# A Nanobody Against the Small Subunit of Exodeoxyribonuclease 7

The starting design is a 126-residue nanobody that lies against a mostly helical face of the exodeoxyribonuclease 7 small subunit from Alphaproteobacteria. All structures and binding outcomes here are computed, not measured.

Target sequence: MTTTLSFEDAMKRLEEIVQFLERGNIPLEEAVQAYEEGMILKQFCLEKLEHAQLRIEKVAGVPKKEPESVE

Starting nanobody: QVQLQESGGGLVQAGGSLTLSCAVSGLTFSTYSMGWFRQAPGKEREFVAAIRIRDGETYYTDSVKGRFTISRDNAKNTVFLQMNSLKPEDTAVYYCAASRVPTLELLGYEGAIKYWGQGTQVTVSS

Backbone model:
Amino acid sequence: MTTTLSFEDAMKRLEEIVQFLERGNIPLEEAVQAYEEGMILKQFCLEKLEHAQLRIEKVAGVPKKEPESVE
Amino acid sequence: QVQLQESGGGLVQAGGSLTLSCAVSGLTFSTYSMGWFRQAPGKEREFVAAIRIRDGETYYTDSVKGRFTISRDNAKNTVFLQMNSLKPEDTAVYYCAASRVPTLELLGYEGAIKYWGQGTQVTVSS
Repeated sequence: MTTTLSFEDAMKRLEEIVQFLERGNIPLEEAVQAYEEGMILKQFCLEKLEHAQLRIEKVAGVPKKEPESVE
Repeated sequence: QVQLQESGGGLVQAGGSLTLSCAVSGLTFSTYSMGWFRQAPGKEREFVAAIRIRDGETYYTDSVKGRFTISRDNAKNTVFLQMNSLKPEDTAVYYCAASRVPTLELLGYEGAIKYWGQGTQVTVSS
């Protein structure tokens, strides 16, 4: 992880994108670009959460589970 | 079909300079952010620098600030990385990267990169 963007900053940026897209009357290219950034921010945040969840499970001694299992 | 073609790599002595080029085709250049990444042997690929093509804003990783300069030539759909005061630690394969994301700070996340070049080797001898 070489980015300087924190999870919290990424969430803030994502919220700003959602508000921008909800305005309506936005030029199509700007809306598409904002949507694309939003999808990337979502994936970034999900990966951060997954990494954090794995660390928590390791500390708590949770047994290894199949993919898609509930923790 | 999108193509990113790096050139300008090679062997250079410490303290020297080298300029990398990335010729871009198959995309609407002005709507992209472009960047450079590098991967040294045995290490993860890391972000070096980025430029937003629309307005020319730049962003650099701390270890290259003041030594490297990213620039663009919109007429040629080309991005450059001017590397000065090179150190052995700069030895790596350098990759050109393209992203639709305008927030340059996010380009350090490889998931934000849509297209990659093949890479060009830079070797800095002591």

Numbering runs sequentially along each chain. The binder's CDR3 loop supplies most of the interface. Its Arg100 forms salt bridges with target Glu29 and Glu36, while Val101, Pro102 and Thr103 gather around target Glu37. Binder Leu106 rests on target Leu5, Ile40 and Leu41, and Tyr109 lies along target Ile40, Phe44 and Glu47. From the other loops, Thr31 and Tyr59 hydrogen-bond to target Gln33 and Thr4, respectively.

Each candidate is compared with the parent sequence, meaning the best design so far. All mutations are in the binder.

## 1. Thr31→Pro and Lys114→Pro

Thr31 in CDR1 makes a backbone hydrogen bond to target Gln33, and Lys114 in CDR3 grazes target Glu36. With proline at both positions, predicted affinity falls steeply. No reliable binding arrangement emerges. Proline restricts the backbone and removes its amide hydrogen, so either mutation may distort a loop.

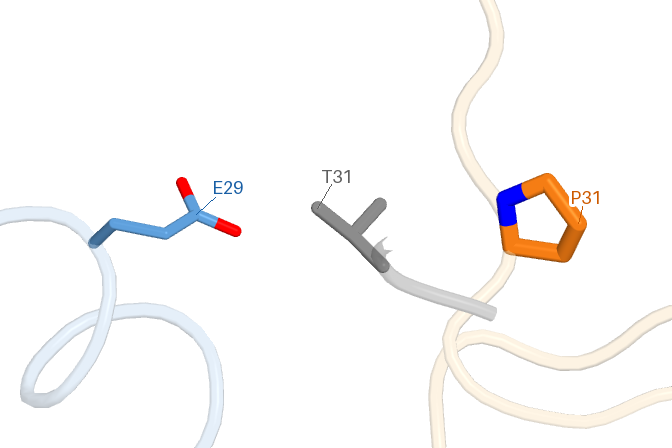
Thr31→Pro is laid onto the earlier pose near target Glu29, with the old side chain gray, the new one orange and the target blue. The close-ups each come from a single predicted structure, whose polar contacts are dashed; the text follows the consensus of the predictions, so the two can differ.

## 2. Pro102→Lys and Thr103→Trp

In CDR3, Pro102 sits against target Gln33 and Glu37, and Thr103 hydrogen-bonds to that same glutamate. The pair is predicted to be helpful, and this candidate becomes the parent sequence.

Trp103 spreads across target Leu5, Asp9, Ala10, Arg13 and Leu41. Lys102 keeps the contact with target Gln33, and both new residues make backbone hydrogen bonds to target Glu37. Binder Val101 and Leu106 lose their contacts with target Ile40 and Leu5, respectively. Burial of the broad indole ring plausibly outweighs this, although lysine's charge also suits the acidic surface and their contributions cannot be separated.

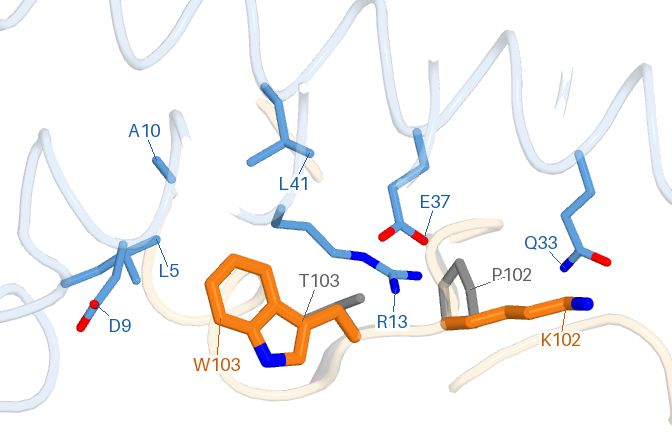
Thr103→Trp and Pro102→Lys are shown with target Leu5, Asp9, Ala10, Arg13, Gln33, Glu37 and Leu41.

## 3. Glu105→Leu and Gly108→Ser

Both CDR3 residues make only glancing contact, Glu105 with target Leu5 and Gly108 with target Thr2 and Thr3. The mutations are predicted to be harmless but bring no gain, so the parent sequence stays.

Leu105 settles onto target Leu5, while Ser108 only skims the surface. Small losses elsewhere, including the hydrogen bond from Thr31 to target Gln33, may offset the added packing.

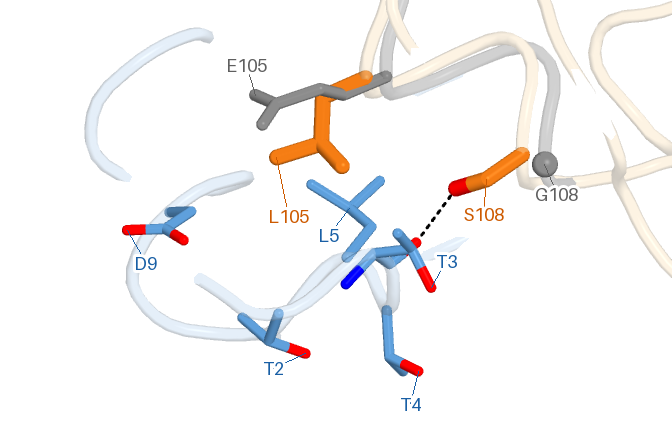
Glu105→Leu and Gly108→Ser appear beside target Thr2, Thr3, Thr4, Leu5 and Asp9.

## 4. Arg100→Lys and Val101→Ile

Arg100 pairs with target Glu29 and Glu36 and makes a backbone hydrogen bond to target Gln33. Val101 leans on target Glu37. The result is a large predicted loss.

Ile101 adds a contact with target Ile40, but Lys100 finds no stable partner, and binder Thr31 and Lys102 lose their hydrogen bonds. Positive charge alone may be insufficient at position 100, since lysine lacks the reach and multiple hydrogen-bonding nitrogens of arginine. A cost from isoleucine cannot be excluded.

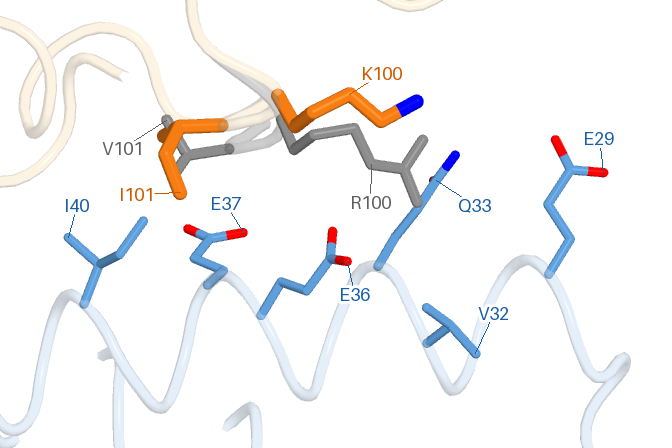
Arg100→Lys and Val101→Ile are shown with target Glu29, Val32, Gln33, Glu36, Glu37 and Ile40.

## 5. Arg100→Lys and Trp103→Gln

Arg100 holds the two salt bridges, and Trp103 covers the target patch around Leu5, Ala10 and Leu41. Predicted affinity drops far below that of the parent sequence. The complex cannot be modelled with confidence, possibly because a polar anchor and a large packing surface are disturbed together.

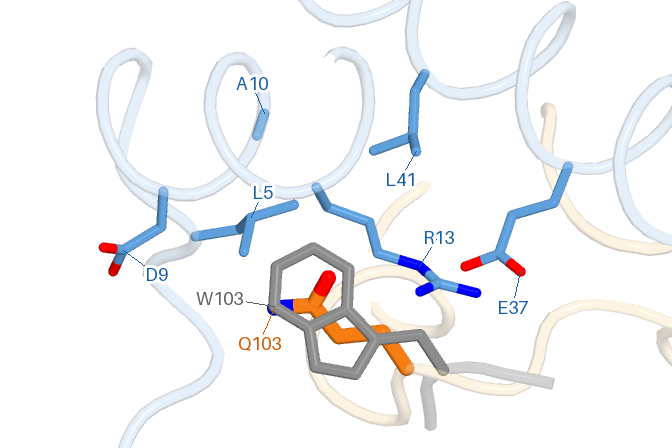
Trp103→Gln is shown among target Leu5, Asp9, Ala10, Arg13, Glu37 and Leu41.

## 6. Thr31→Ile and Gly108→Leu

Thr31 has its backbone hydrogen bond to target Gln33, while Gly108 merely brushes target Thr2 and Thr3. Predicted affinity rises, and both mutations pass into the parent sequence.

Ile31 preserves the hydrogen bond. Leu108 lies against Thr3, Thr4 and Leu5 in the target's N-terminal loop, and binder Leu106 gains contact with target Glu37. Filling space that glycine leaves empty is a likely explanation, though neither mutation is tested alone.

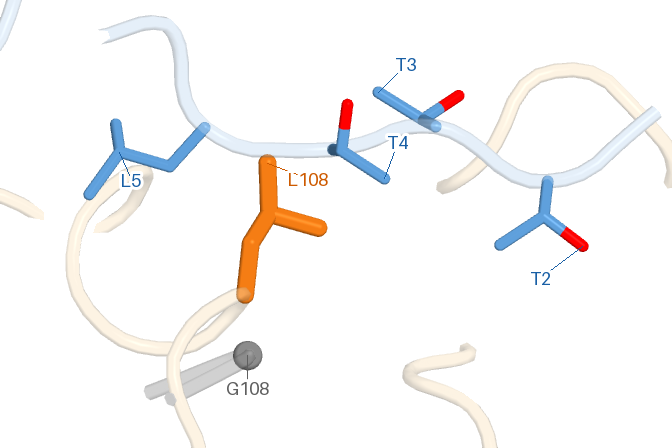
Gly108→Leu appears beside target Thr2, Thr3, Thr4 and Leu5.

## 7. Arg54→Ser

Arg54 in CDR2 has no lasting contact with the target. Its replacement is predicted to be neutral and is not carried forward. Serine makes no steady contact either, which suggests that this position contributes little to recognition.

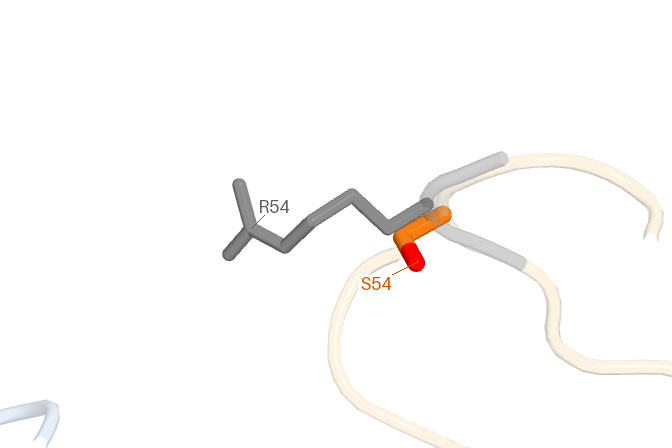
Arg54→Ser is shown with no target residue close enough to draw.

## 8. Arg100→Tyr and Leu108→Asn

In the current parent sequence, Arg100 engages target Glu36 and Gln33, and Leu108 covers target Thr3 to Leu5. This combination is predicted to be very harmful. No dependable pose remains to inspect, but tyrosine cannot form the salt bridge and asparagine offers less nonpolar surface than leucine. Either could contribute.

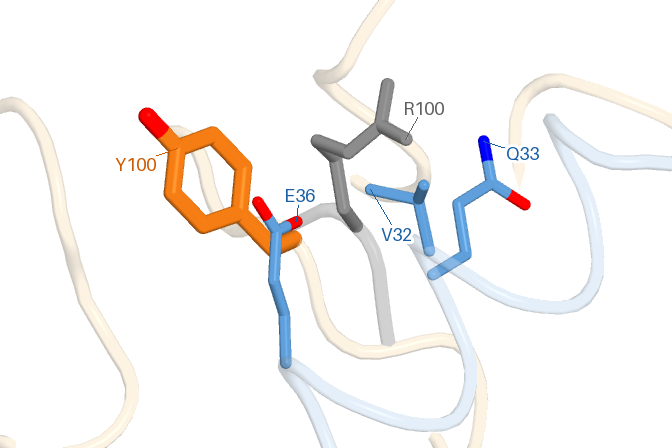
Arg100→Tyr is shown with target Val32, Gln33 and Glu36.

## 9. Arg100→Lys and Leu108→Tyr

The same two residues change, one paired with target Glu36 and the other resting on the target's N-terminal loop. A large predicted loss follows.

Lys100 scarcely reaches target Glu36, and Tyr108 keeps target Thr3 and Thr4 but loses Leu5. Every candidate lacking Arg100 fares badly, whatever the accompanying mutation, which points to a specific need for arginine without isolating it.

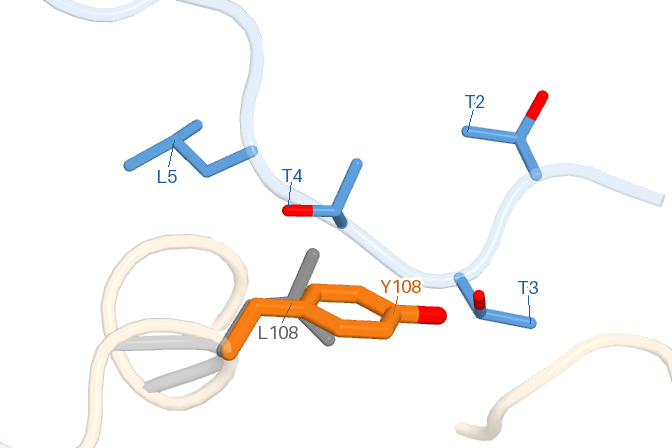
Leu108→Tyr appears beside target Thr2, Thr3, Thr4 and Leu5.

## 10. Tyr59→Asp and Tyr109→Arg

Tyr59 in CDR2 no longer has a steady target contact. Tyr109 lies on target Ile40, Phe44 and Glu47 and hydrogen-bonds to that glutamate. Predicted affinity falls sharply.

The binder has no convincing placement. Arginine could in principle pair with target Glu47, but it probably substitutes poorly for a ring on the adjacent nonpolar surface. Asp59 also adds negative charge against an acidic target.

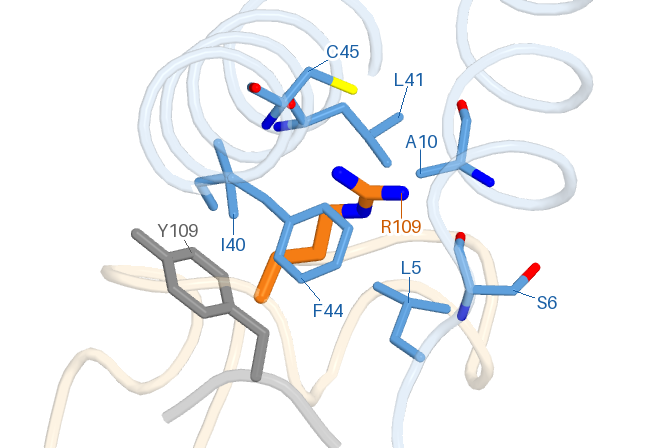
Tyr109→Arg is laid onto the earlier pose, with target residues including Leu5, Ile40, Leu41 and Phe44.

## 11. Val101→Glu and Leu106→Glu

Both CDR3 residues touch target Glu37, and Leu106 also sits on target Ile40 and Leu41. The two glutamates are predicted to be severely harmful. No trustworthy complex results. Repulsion from target Glu37 and the cost of burying charge against nonpolar side chains are both plausible causes.

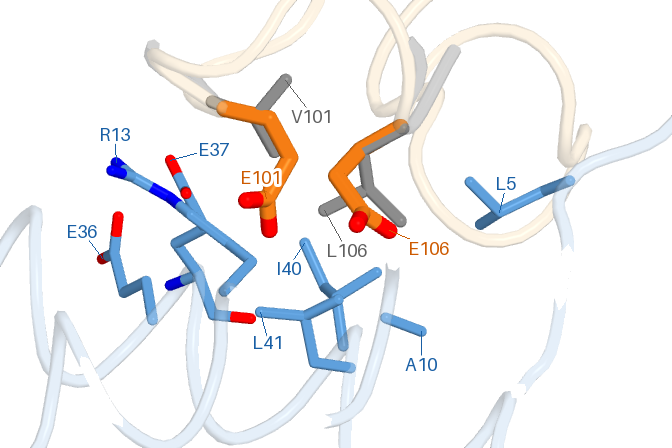
Leu106→Glu and Val101→Glu are laid onto the earlier pose, with target residues including Glu36, Glu37, Ile40 and Leu41.

## 12. Phe29→Gln

Binder Phe29 lies in CDR1 and makes no persistent target contact. The mutation yields a predicted gain and joins the parent sequence.

Gln29 has no steady contact either, but nearby binder Tyr32 now rests against target Gln33. A shift in CDR1 may be responsible, though the contacts do not establish the cause.

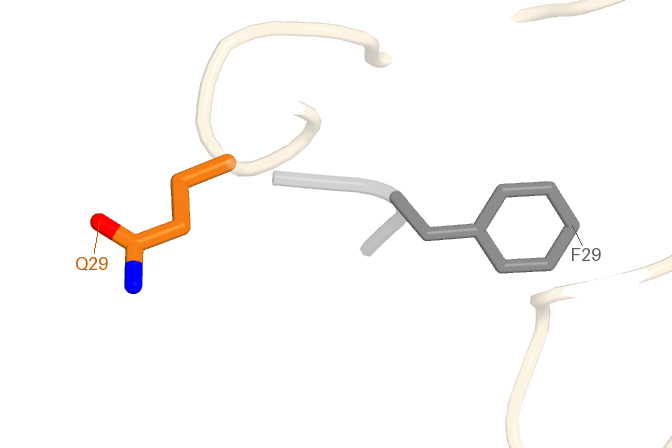
Phe29→Gln is shown with the old binder laid onto the new pose and no target residue near enough to draw.

## 13. Arg54→Ser

In the new parent sequence, Arg54 still lacks a stable target partner. Predicted affinity is essentially unchanged, and arginine stays. Ser54 gains no contact, consistent with a peripheral position in both backgrounds.

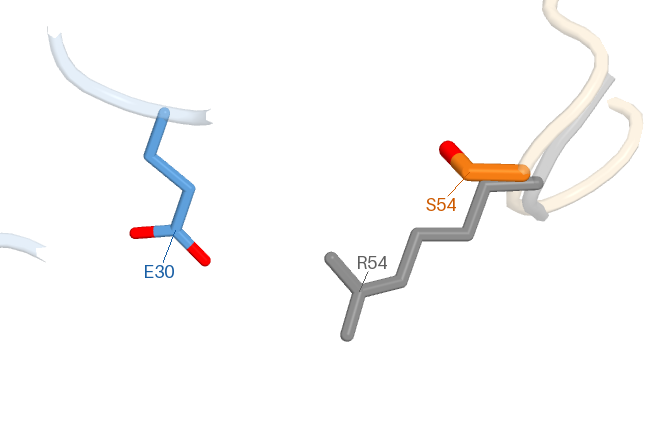
Arg54→Ser is shown with target Glu30.

## 14. Arg54→Ser and Glu57→Asp

Neither of these CDR2 residues steadily engages the target. Changing both is predicted to be harmless, with no advantage over the parent sequence. Ser54 and Asp57 remain uninvolved, so removing one charge and shortening the other side chain probably leaves the interface undisturbed.

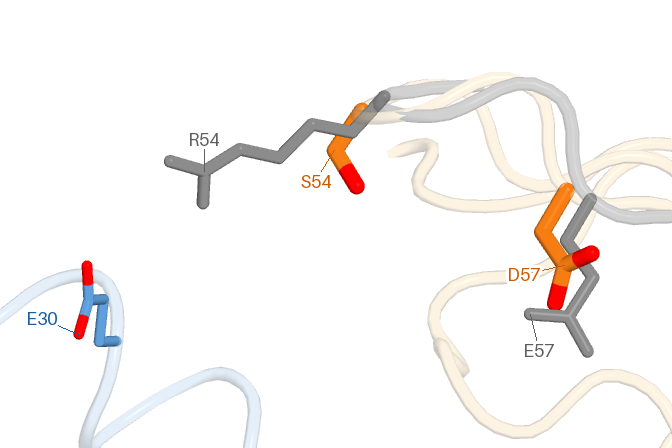
Arg54→Ser and Glu57→Asp are shown with target Glu30.

## 15. Glu57→Asp and Lys114→Asp

Like Glu57, Lys114 has no lasting target contact in this parent sequence. There is no clear predicted gain or loss, and neither mutation is kept.

Neither aspartate engages the target, although binder Arg100 gains packing against target Glu36 and Ile40. Position 114 seems peripheral enough to tolerate a charge reversal.

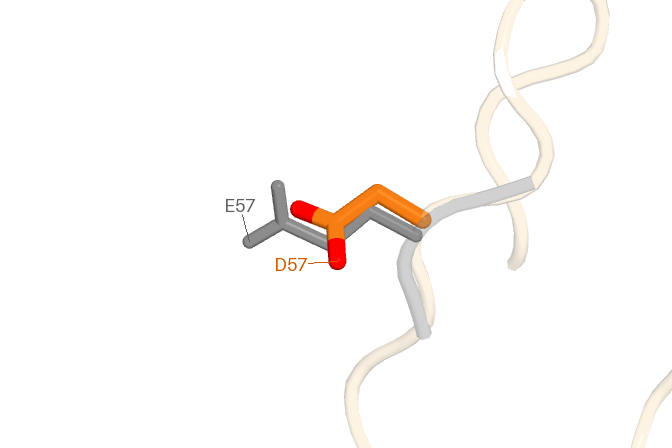
Glu57→Asp is shown with no target residue within drawing range.

## 16. Tyr109→Leu

Tyr109 combines packing on target Ile40, Phe44 and Glu47 with a hydrogen bond to the glutamate. This single mutation brings a large predicted loss.

Leu109 touches target Leu5 and Phe44 but gives up Ile40 and Glu47. Hydrophobicity alone appears insufficient here, and the site probably favors tyrosine's long, flat ring, its hydroxyl, or both.

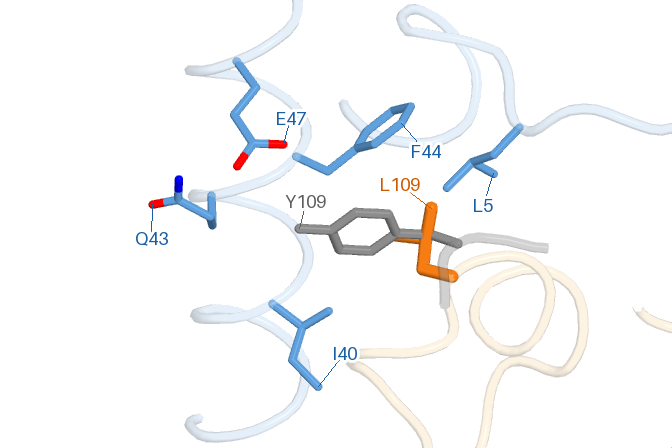
Tyr109→Leu is shown with target Leu5, Ile40, Gln43, Phe44 and Glu47.

## The resulting design

Candidate 12 is the best overall, carrying Phe29→Gln, Thr31→Ile, Pro102→Lys, Thr103→Trp and Gly108→Leu. It shows a large predicted gain over the start, and its interface is modelled with confidence.

Final sequence: QVQLQESGGGLVQAGGSLTLSCAVSGLTQSIYSMGWFRQAPGKEREFVAAIRIRDGETYYTDSVKGRFTISRDNAKNTVFLQMNSLKPEDTAVYYCAASRVKWLELLLYEGAIKYWGQGTQVTVSS

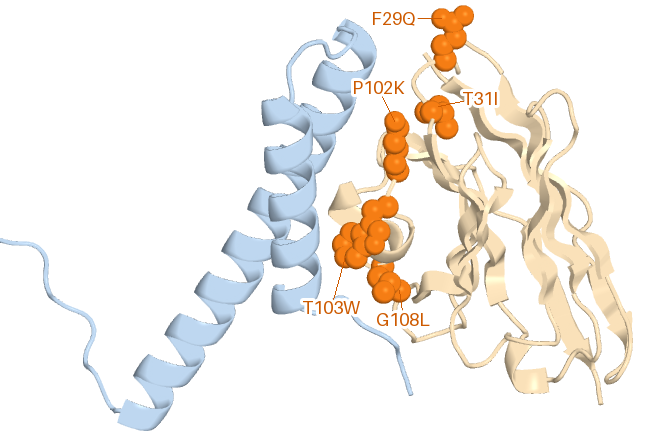
The whole final complex is shown with the target pale blue, the binder pale orange and the side chains that differ from the start as orange spheres.

## What this target wants from a binder

The predictions favor a CDR3 that meets the target's acidic residues while covering the nonpolar surface beside them. They favor arginine at binder position 100, paired with target Glu36, and tyrosine at 109, spanning target Ile40, Phe44 and Glu47. Of the two, only the tyrosine is tested alone.

Between them, the preferred side chains are mostly nonpolar: valine at 101, a broad tryptophan at 103 over target Leu5, Ala10 and Leu41, leucine at 106 on target Ile40 and Leu41, and leucine at 108 along the target's N-terminal loop. Binder Lys102 adds contacts with target Gln33 and Glu37. The evidence for all of these comes from paired mutations. In CDR1, glutamine is favored over phenylalanine at 29, perhaps through Tyr32, which meets target Glu29 and Gln33.

The predictions disfavor replacing Arg100, even with lysine, or exchanging Tyr109 for leucine or arginine. Glutamates at 101 and 106 together, and prolines at 31 and 114 together, are also disfavored. The mutations tried at 54 and 57, and aspartate at 114, make little predicted difference.